The binder covers a patch of helix, strand and loop on its target, an addiction module toxin of the HicA family from Chloroflexota (the sequence may be just one domain). This surface mixes nonpolar side chains with charges of both signs.

Target: MTRLPQIKGDRLVKALQKKDWYIDRSHGSHVIMRNDNKPGSKVVIPVHNKPIKPGILSNILKTTELTIEEIKGLL

Starting antibody Fv: VH: EVQLVESGGGLVQPGGSLRLSCAASGYVYKSSAFHWVRQAPGKGLEWVGYNRQSSGRTNYNEKFKGRFTISSDKSKNTAYLQMNSLRAEDTAVYYCSRNSLSFALAYWGQGTLVTVSS VL: DIQMTQSPSSLSASVGDRVTITCRASQAIYIFFAWYQQKPGKAPKLLIYSADDLRTGVPSRFSGSGSGTDFTLTISSLQPEDFATYYCQEAYSDTATFGQGTKVEIK

Predicted complex (target, then binder):
């Protein structure tokens, strides 16, 4: 089993942008991203100064349909 | 190729109104917004506001609320800046711009000059 | 609203010099930050987005750094075509605010 990476939200946003996710808007300490190739899609990324909690990261990976290995390669 | 062409600038008297247009061509992400940015002679860049067609969301620099309205026409791929109650300090080059994947402004038109003078 | 304070307002430099321009946000904007170049009579040109990502076609002598509130644009070896005005911009909030600009002039 590959461990979930310790990543901050700002780095995850950059990684997702390499997969055509774009910033829709910010709200508080969160960034909302969408992807034109996945209509109706939405992912919410906490961008505060702590690594993203594992449960939140897991949900983001499921929503974006990306594997841990793909994200590690984009960091 | 993404292109933005502003038009509608000119001379107008104080208290007058003017509508600027920004004709867009080329592909951008559908959630990309149309932004208006102005620059008074010899001055810096000043963000005016945006309209995002995909959500209908519009927002303005507070300085211009009530006087300026940003809209767009999806069928013409064109954005508009309606400026009312114009003042001498509104004299500027007005740029149309669009973001891409980031909220940074990746695409710019050539600008159109608005001169407010009696 | 987020304020962007750019420093210096102007500087004079020679071809080949290393040039550094700074920008400070009034609140945290993390990496959501951009740099622009503008030459007289021309529209601004996006150089750097997401604090340190160089736009395609921008020369590698340009680099950005920073996160949070403090950001830096560096030109490692100034070229004749780099004499221009540079603007920073917060790309975080719904009210994209620019700094006041930095004019880079030939010494």

Every structure and binding verdict here comes from computation, not experiment. Residues are numbered sequentially along each chain, and the binder's are marked heavy or light. Each variant is compared with the incumbent, the best design so far, which stays unless replaced.

## Light D52W

Problem: Should light D52W go into affinity maturation?

Solution: Optional; predicted binding seems unaffected. In CDR-L2, aspartate forms a salt bridge with target K14, which tryptophan only grazes. That bridge appears dispensable.

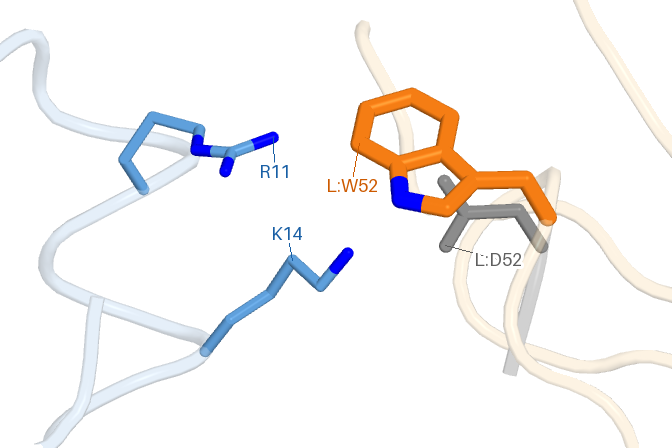
Light D52W near target R11 and K14, with the old side chain gray, the new one orange and target residues blue. Throughout, dashed lines are the polar contacts of just the one model drawn; the text counts only contacts that most of the models share.

## Light D53Y

Problem: After light D53Y, does the modelled binder attach better?

Solution: No, far less well. The aspartate hardly meets target K14, while tyrosine packs against it. Losing negative charge near a lysine may matter, but light D52W does that harmlessly, so the size of the drop is unexplained.

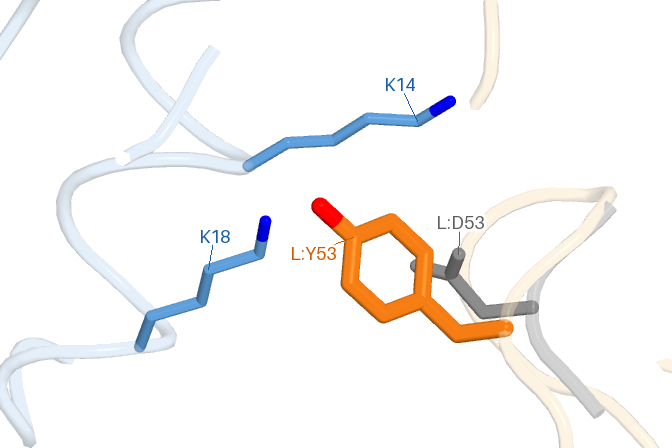
Light D53Y near target K14 and K18.

## Heavy Y27F

Problem: Is heavy Y27F expected to increase affinity?

Solution: No; little change is expected. Neither CDR-H1 ring keeps steady contact with the target, so the hydroxyl seems unneeded here. Heavy S31 gains a hydrogen bond to target D36 without evident benefit.

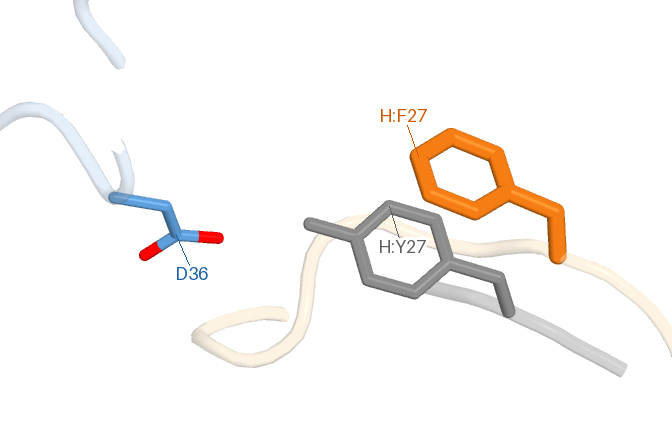
Heavy Y27F near target D36.

## Light I31T

Problem: Is light I31T worth carrying forward?

Solution: Optional; predicted binding holds steady. In CDR-L1, isoleucine packs against target D10 and K14, whereas threonine hydrogen-bonds to D10. That bond and new contacts elsewhere with target D10 and I23 may offset the lost packing.

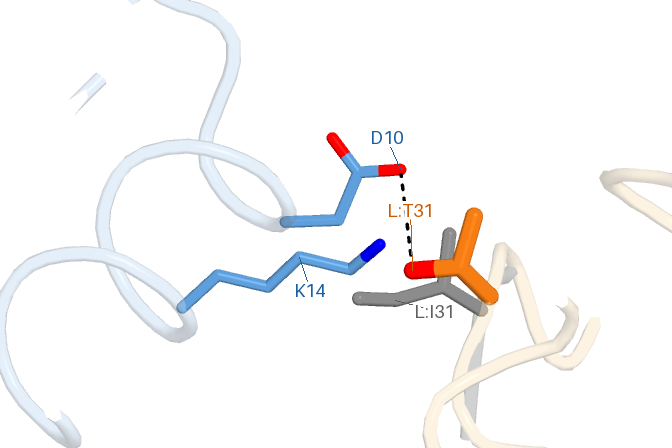
Light I31T beside target D10 and K14.

## Light Y92W

Problem: Does light Y92W tighten the modelled attachment?

Solution: No, it is about as before. The CDR-L3 tyrosine engages target S26 and the G28 backbone; tryptophan engages S26 and packs on V31. The binder shifts, gaining CDR-H1 contacts but losing the heavy R52 salt bridge to target D24 and the heavy L101 backbone bond to target I23. The exchanges apparently cancel.

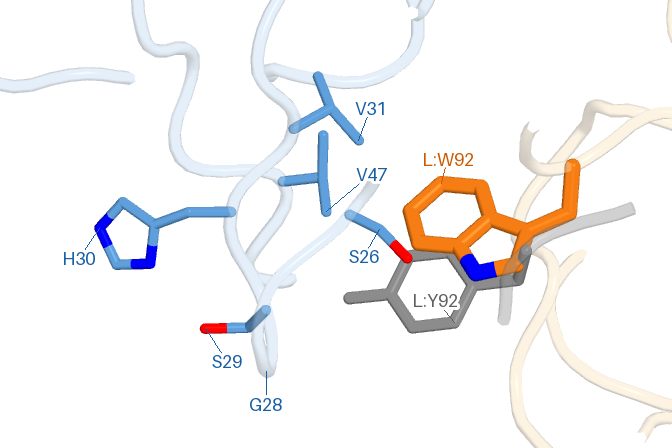
Light Y92W near target S26, G28 and V31.

## Light F32R

Problem: Should we expect higher affinity from light F32R?

Solution: No; a decrease is expected. Phenylalanine rests on target V13, I23, V31 and V47. Arginine instead forms a salt bridge with target D10 and a hydrogen bond to S26, probably poor compensation for abandoning a hydrophobic patch.

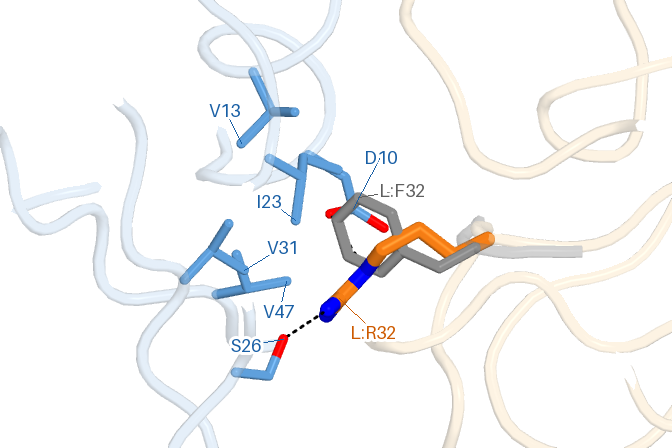
Light F32R among target D10, V13, I23, S26, V31 and V47.

## Light I31H

Problem: Should light I31H join the maturation round?

Solution: No; it seems to undermine predicted binding. Histidine packs on target D10 and K14 as isoleucine does, so the contacts offer no explanation. Since threonine is tolerated, a ring may fit less well than a compact, branched side chain.

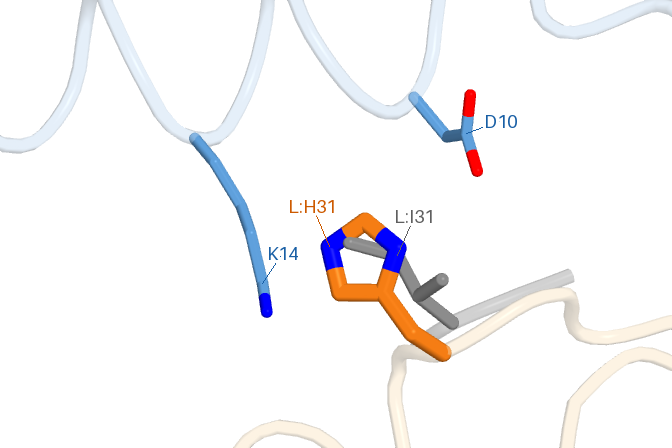
Light I31H beside target D10 and K14.

## Heavy S55D

Problem: With heavy S55D, does the modelled binder hold on better?

Solution: Yes, it does. The CDR-H2 serine has no lasting contact, whereas aspartate forms a salt bridge with target R25, so complementary charge plausibly helps. Elsewhere, heavy Y27 and S31 gain hydrogen bonds to target D36 and D24 respectively, and some packing rearranges. This variant becomes the incumbent.

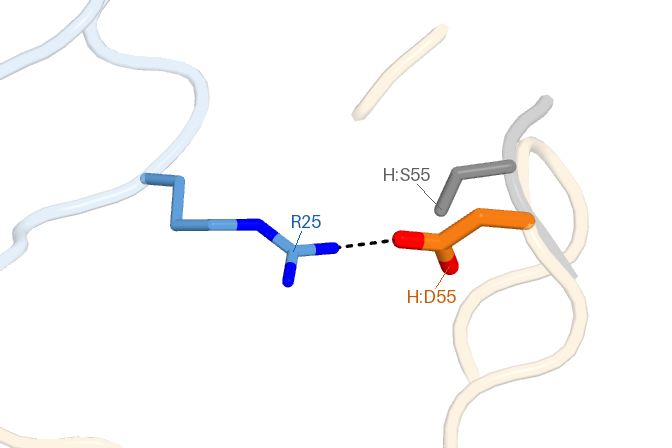
Heavy S55D near target R25.

## Heavy S102F

Problem: Is affinity expected to rise with heavy S102F?

Solution: No; a fall is expected. The CDR-H3 serine only brushes target Q17 and I23. Phenylalanine packs on Q17, but the binder shifts and CDR-H1 swaps hydrogen bonds, losing those to target D20 and D24. The rigid ring may be hard to accommodate.

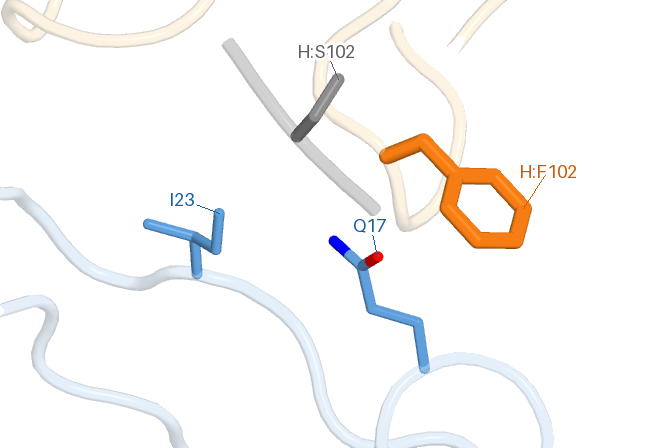
Heavy S102F near target Q17 and I23.

## Light S50Q

Problem: Does light S50Q deserve a place in maturation?

Solution: Yes; it seems to boost predicted binding. Glutamine keeps serine's backbone hydrogen bond to target K14 and adds a bond to Q17, probably because its longer, polar side chain spans the gap. The new incumbent carries it alongside heavy S55D.

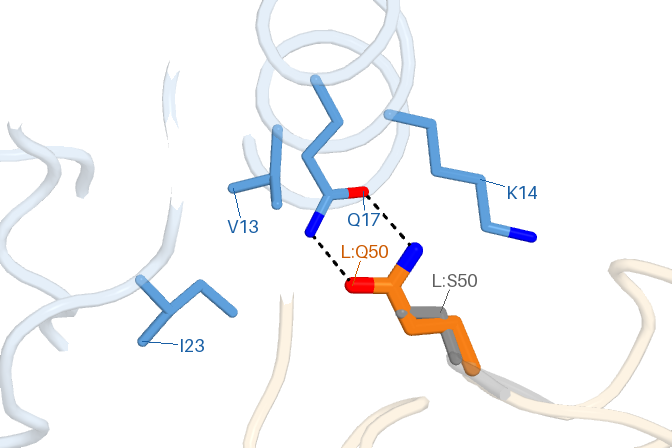
Light S50Q near target K14 and Q17.

## Heavy S102Q

Problem: After heavy S102Q, is the modelled attachment stronger?

Solution: No, much the same. Glutamine packs on target Q17, which serine only brushes. CDR-H1 swaps the same hydrogen bonds as with phenylalanine, so that swap alone is unlikely to explain the earlier loss. Flexible glutamine may simply fit more easily.

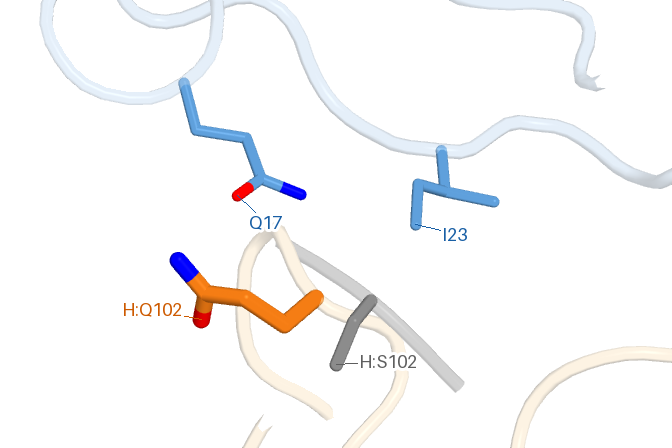
Heavy S102Q near target Q17 and I23.

## Heavy F103L

Problem: Is heavy F103L expected to raise affinity?

Solution: Yes, an increase is expected. In CDR-H3, phenylalanine lies against target I23, D24 and R25, while leucine touches only I23. Fewer contacts do not explain a gain, though a smaller hydrophobic group may sit more comfortably beside those charged residues. The incumbent now includes this substitution.

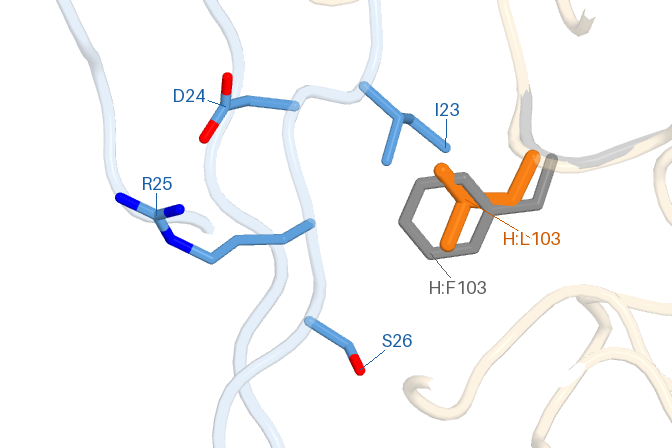
Heavy F103L beside target I23, D24 and R25.

## Light Y30F

Problem: Should light Y30F be taken into maturation?

Solution: Optional; predicted binding is essentially unchanged. Phenylalanine keeps tyrosine's packing on target S29 and V47 but loses H48, suggesting the ring matters more than its hydroxyl.

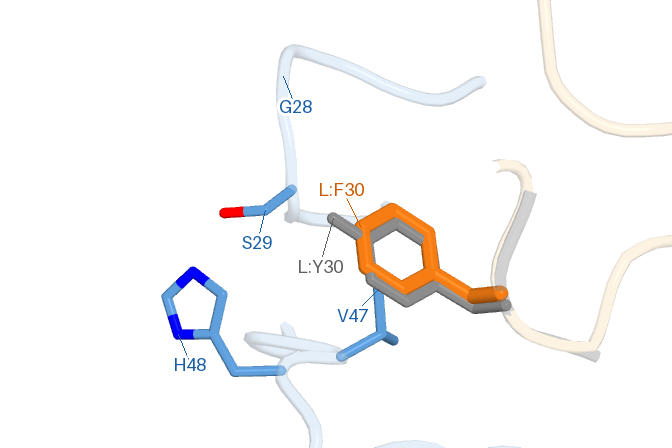
Light Y30F near target S29, V47 and H48.

## Heavy Y29F

Problem: Does the modelled binder grip better after heavy Y29F?

Solution: No, about as before. Removing the hydroxyl costs the hydrogen bond and packing with target D20, while the ring stays on Y22. Light Q50 also loses its backbone bond to target K14. Neither bond appears essential.

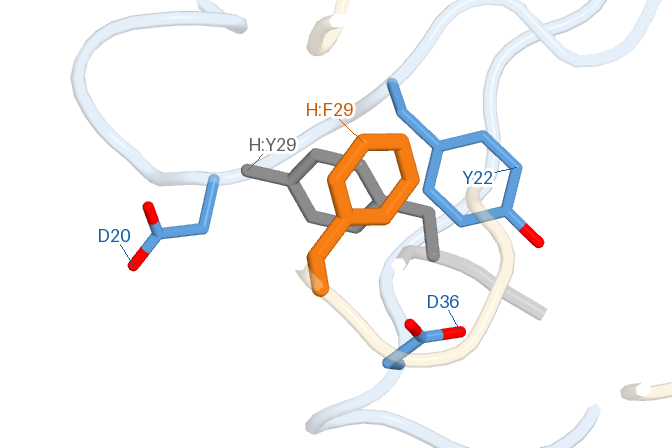
Heavy Y29F near target D20 and Y22.

## Light S93Y

Problem: Is an affinity gain expected from light S93Y?

Solution: No; a loss is expected. The CDR-L3 serine skims target S26, and tyrosine finds no steady partner. Light Y30 loses target H48, and light Q50 its bond to target K14. Each loss is tolerated separately in earlier variants, so the cause is uncertain.

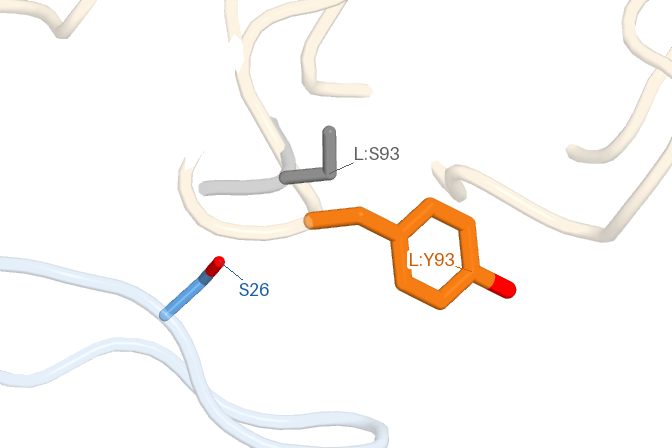
Light S93Y near target S26.

## Heavy K30D

Problem: Is heavy K30D one to take forward?

Solution: Optional; predicted binding seems unmoved. Aspartate keeps lysine's backbone bond to target D36 and gains a salt bridge with R34, but puts negative charge close to D36. Attraction and repulsion may balance.

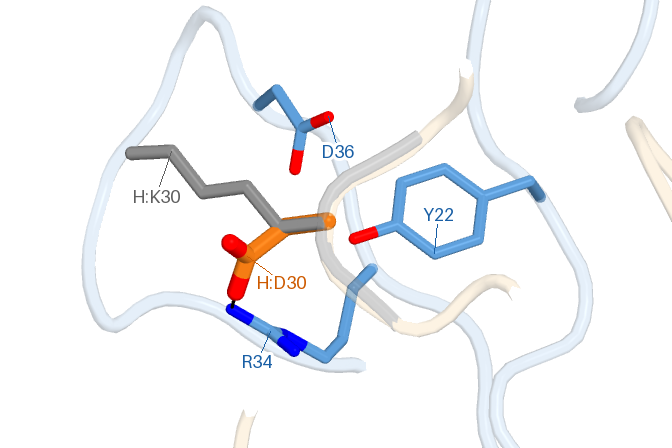
Heavy K30D near target R34 and D36.

## What the target wants

The best design combines heavy S55D, heavy F103L and light S50Q, and its predicted binding is far better than at the start.

Final design: VH: EVQLVESGGGLVQPGGSLRLSCAASGYVYKSSAFHWVRQAPGKGLEWVGYNRQSDGRTNYNEKFKGRFTISSDKSKNTAYLQMNSLRAEDTAVYYCSRNSLSLALAYWGQGTLVTVSS VL: DIQMTQSPSSLSASVGDRVTITCRASQAIYIFFAWYQQKPGKAPKLLIYQADDLRTGVPSRFSGSGSGTDFTLTISSLQPEDFATYYCQEAYSDTATFGQGTKVEIK

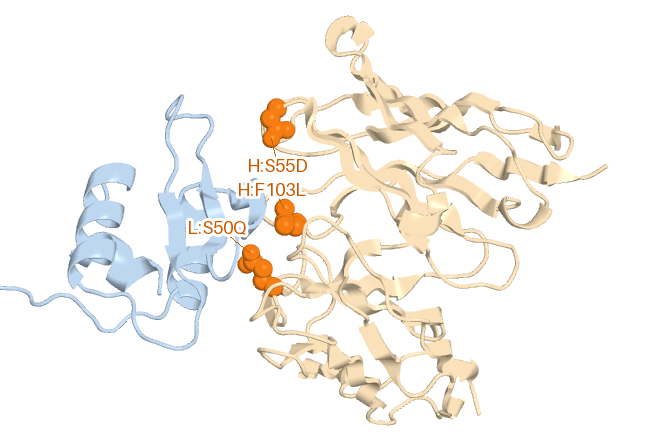
The final complex, with the target pale blue, the binder pale orange and side chains that differ from the start as orange spheres.

The predictions favor a hydrophobic center: phenylalanine at light 32 over target V13, I23, V31 and V47, and leucine at heavy 103 against target I23. Nearby, heavy L101 pairs its backbone with target I23, while aromatic rings at heavy 29 and light 30 cover target Y22 and V47 respectively, with or without hydroxyls.

Around this center, they favor polar partners. Glutamine at light 50 reaches target Q17, heavy R52 pairs with target D24, and light D53 is worth keeping, forming a salt bridge with target K14 in the final model. Aspartate is preferred at heavy 55, although its bridge to target R25 is not among the final model's steady contacts.

The predictions discourage arginine at light 32 and rings at light 31, light 53, light 93 and heavy 102. On this surface, an added contact appears to help only when the side chain also suits its surroundings.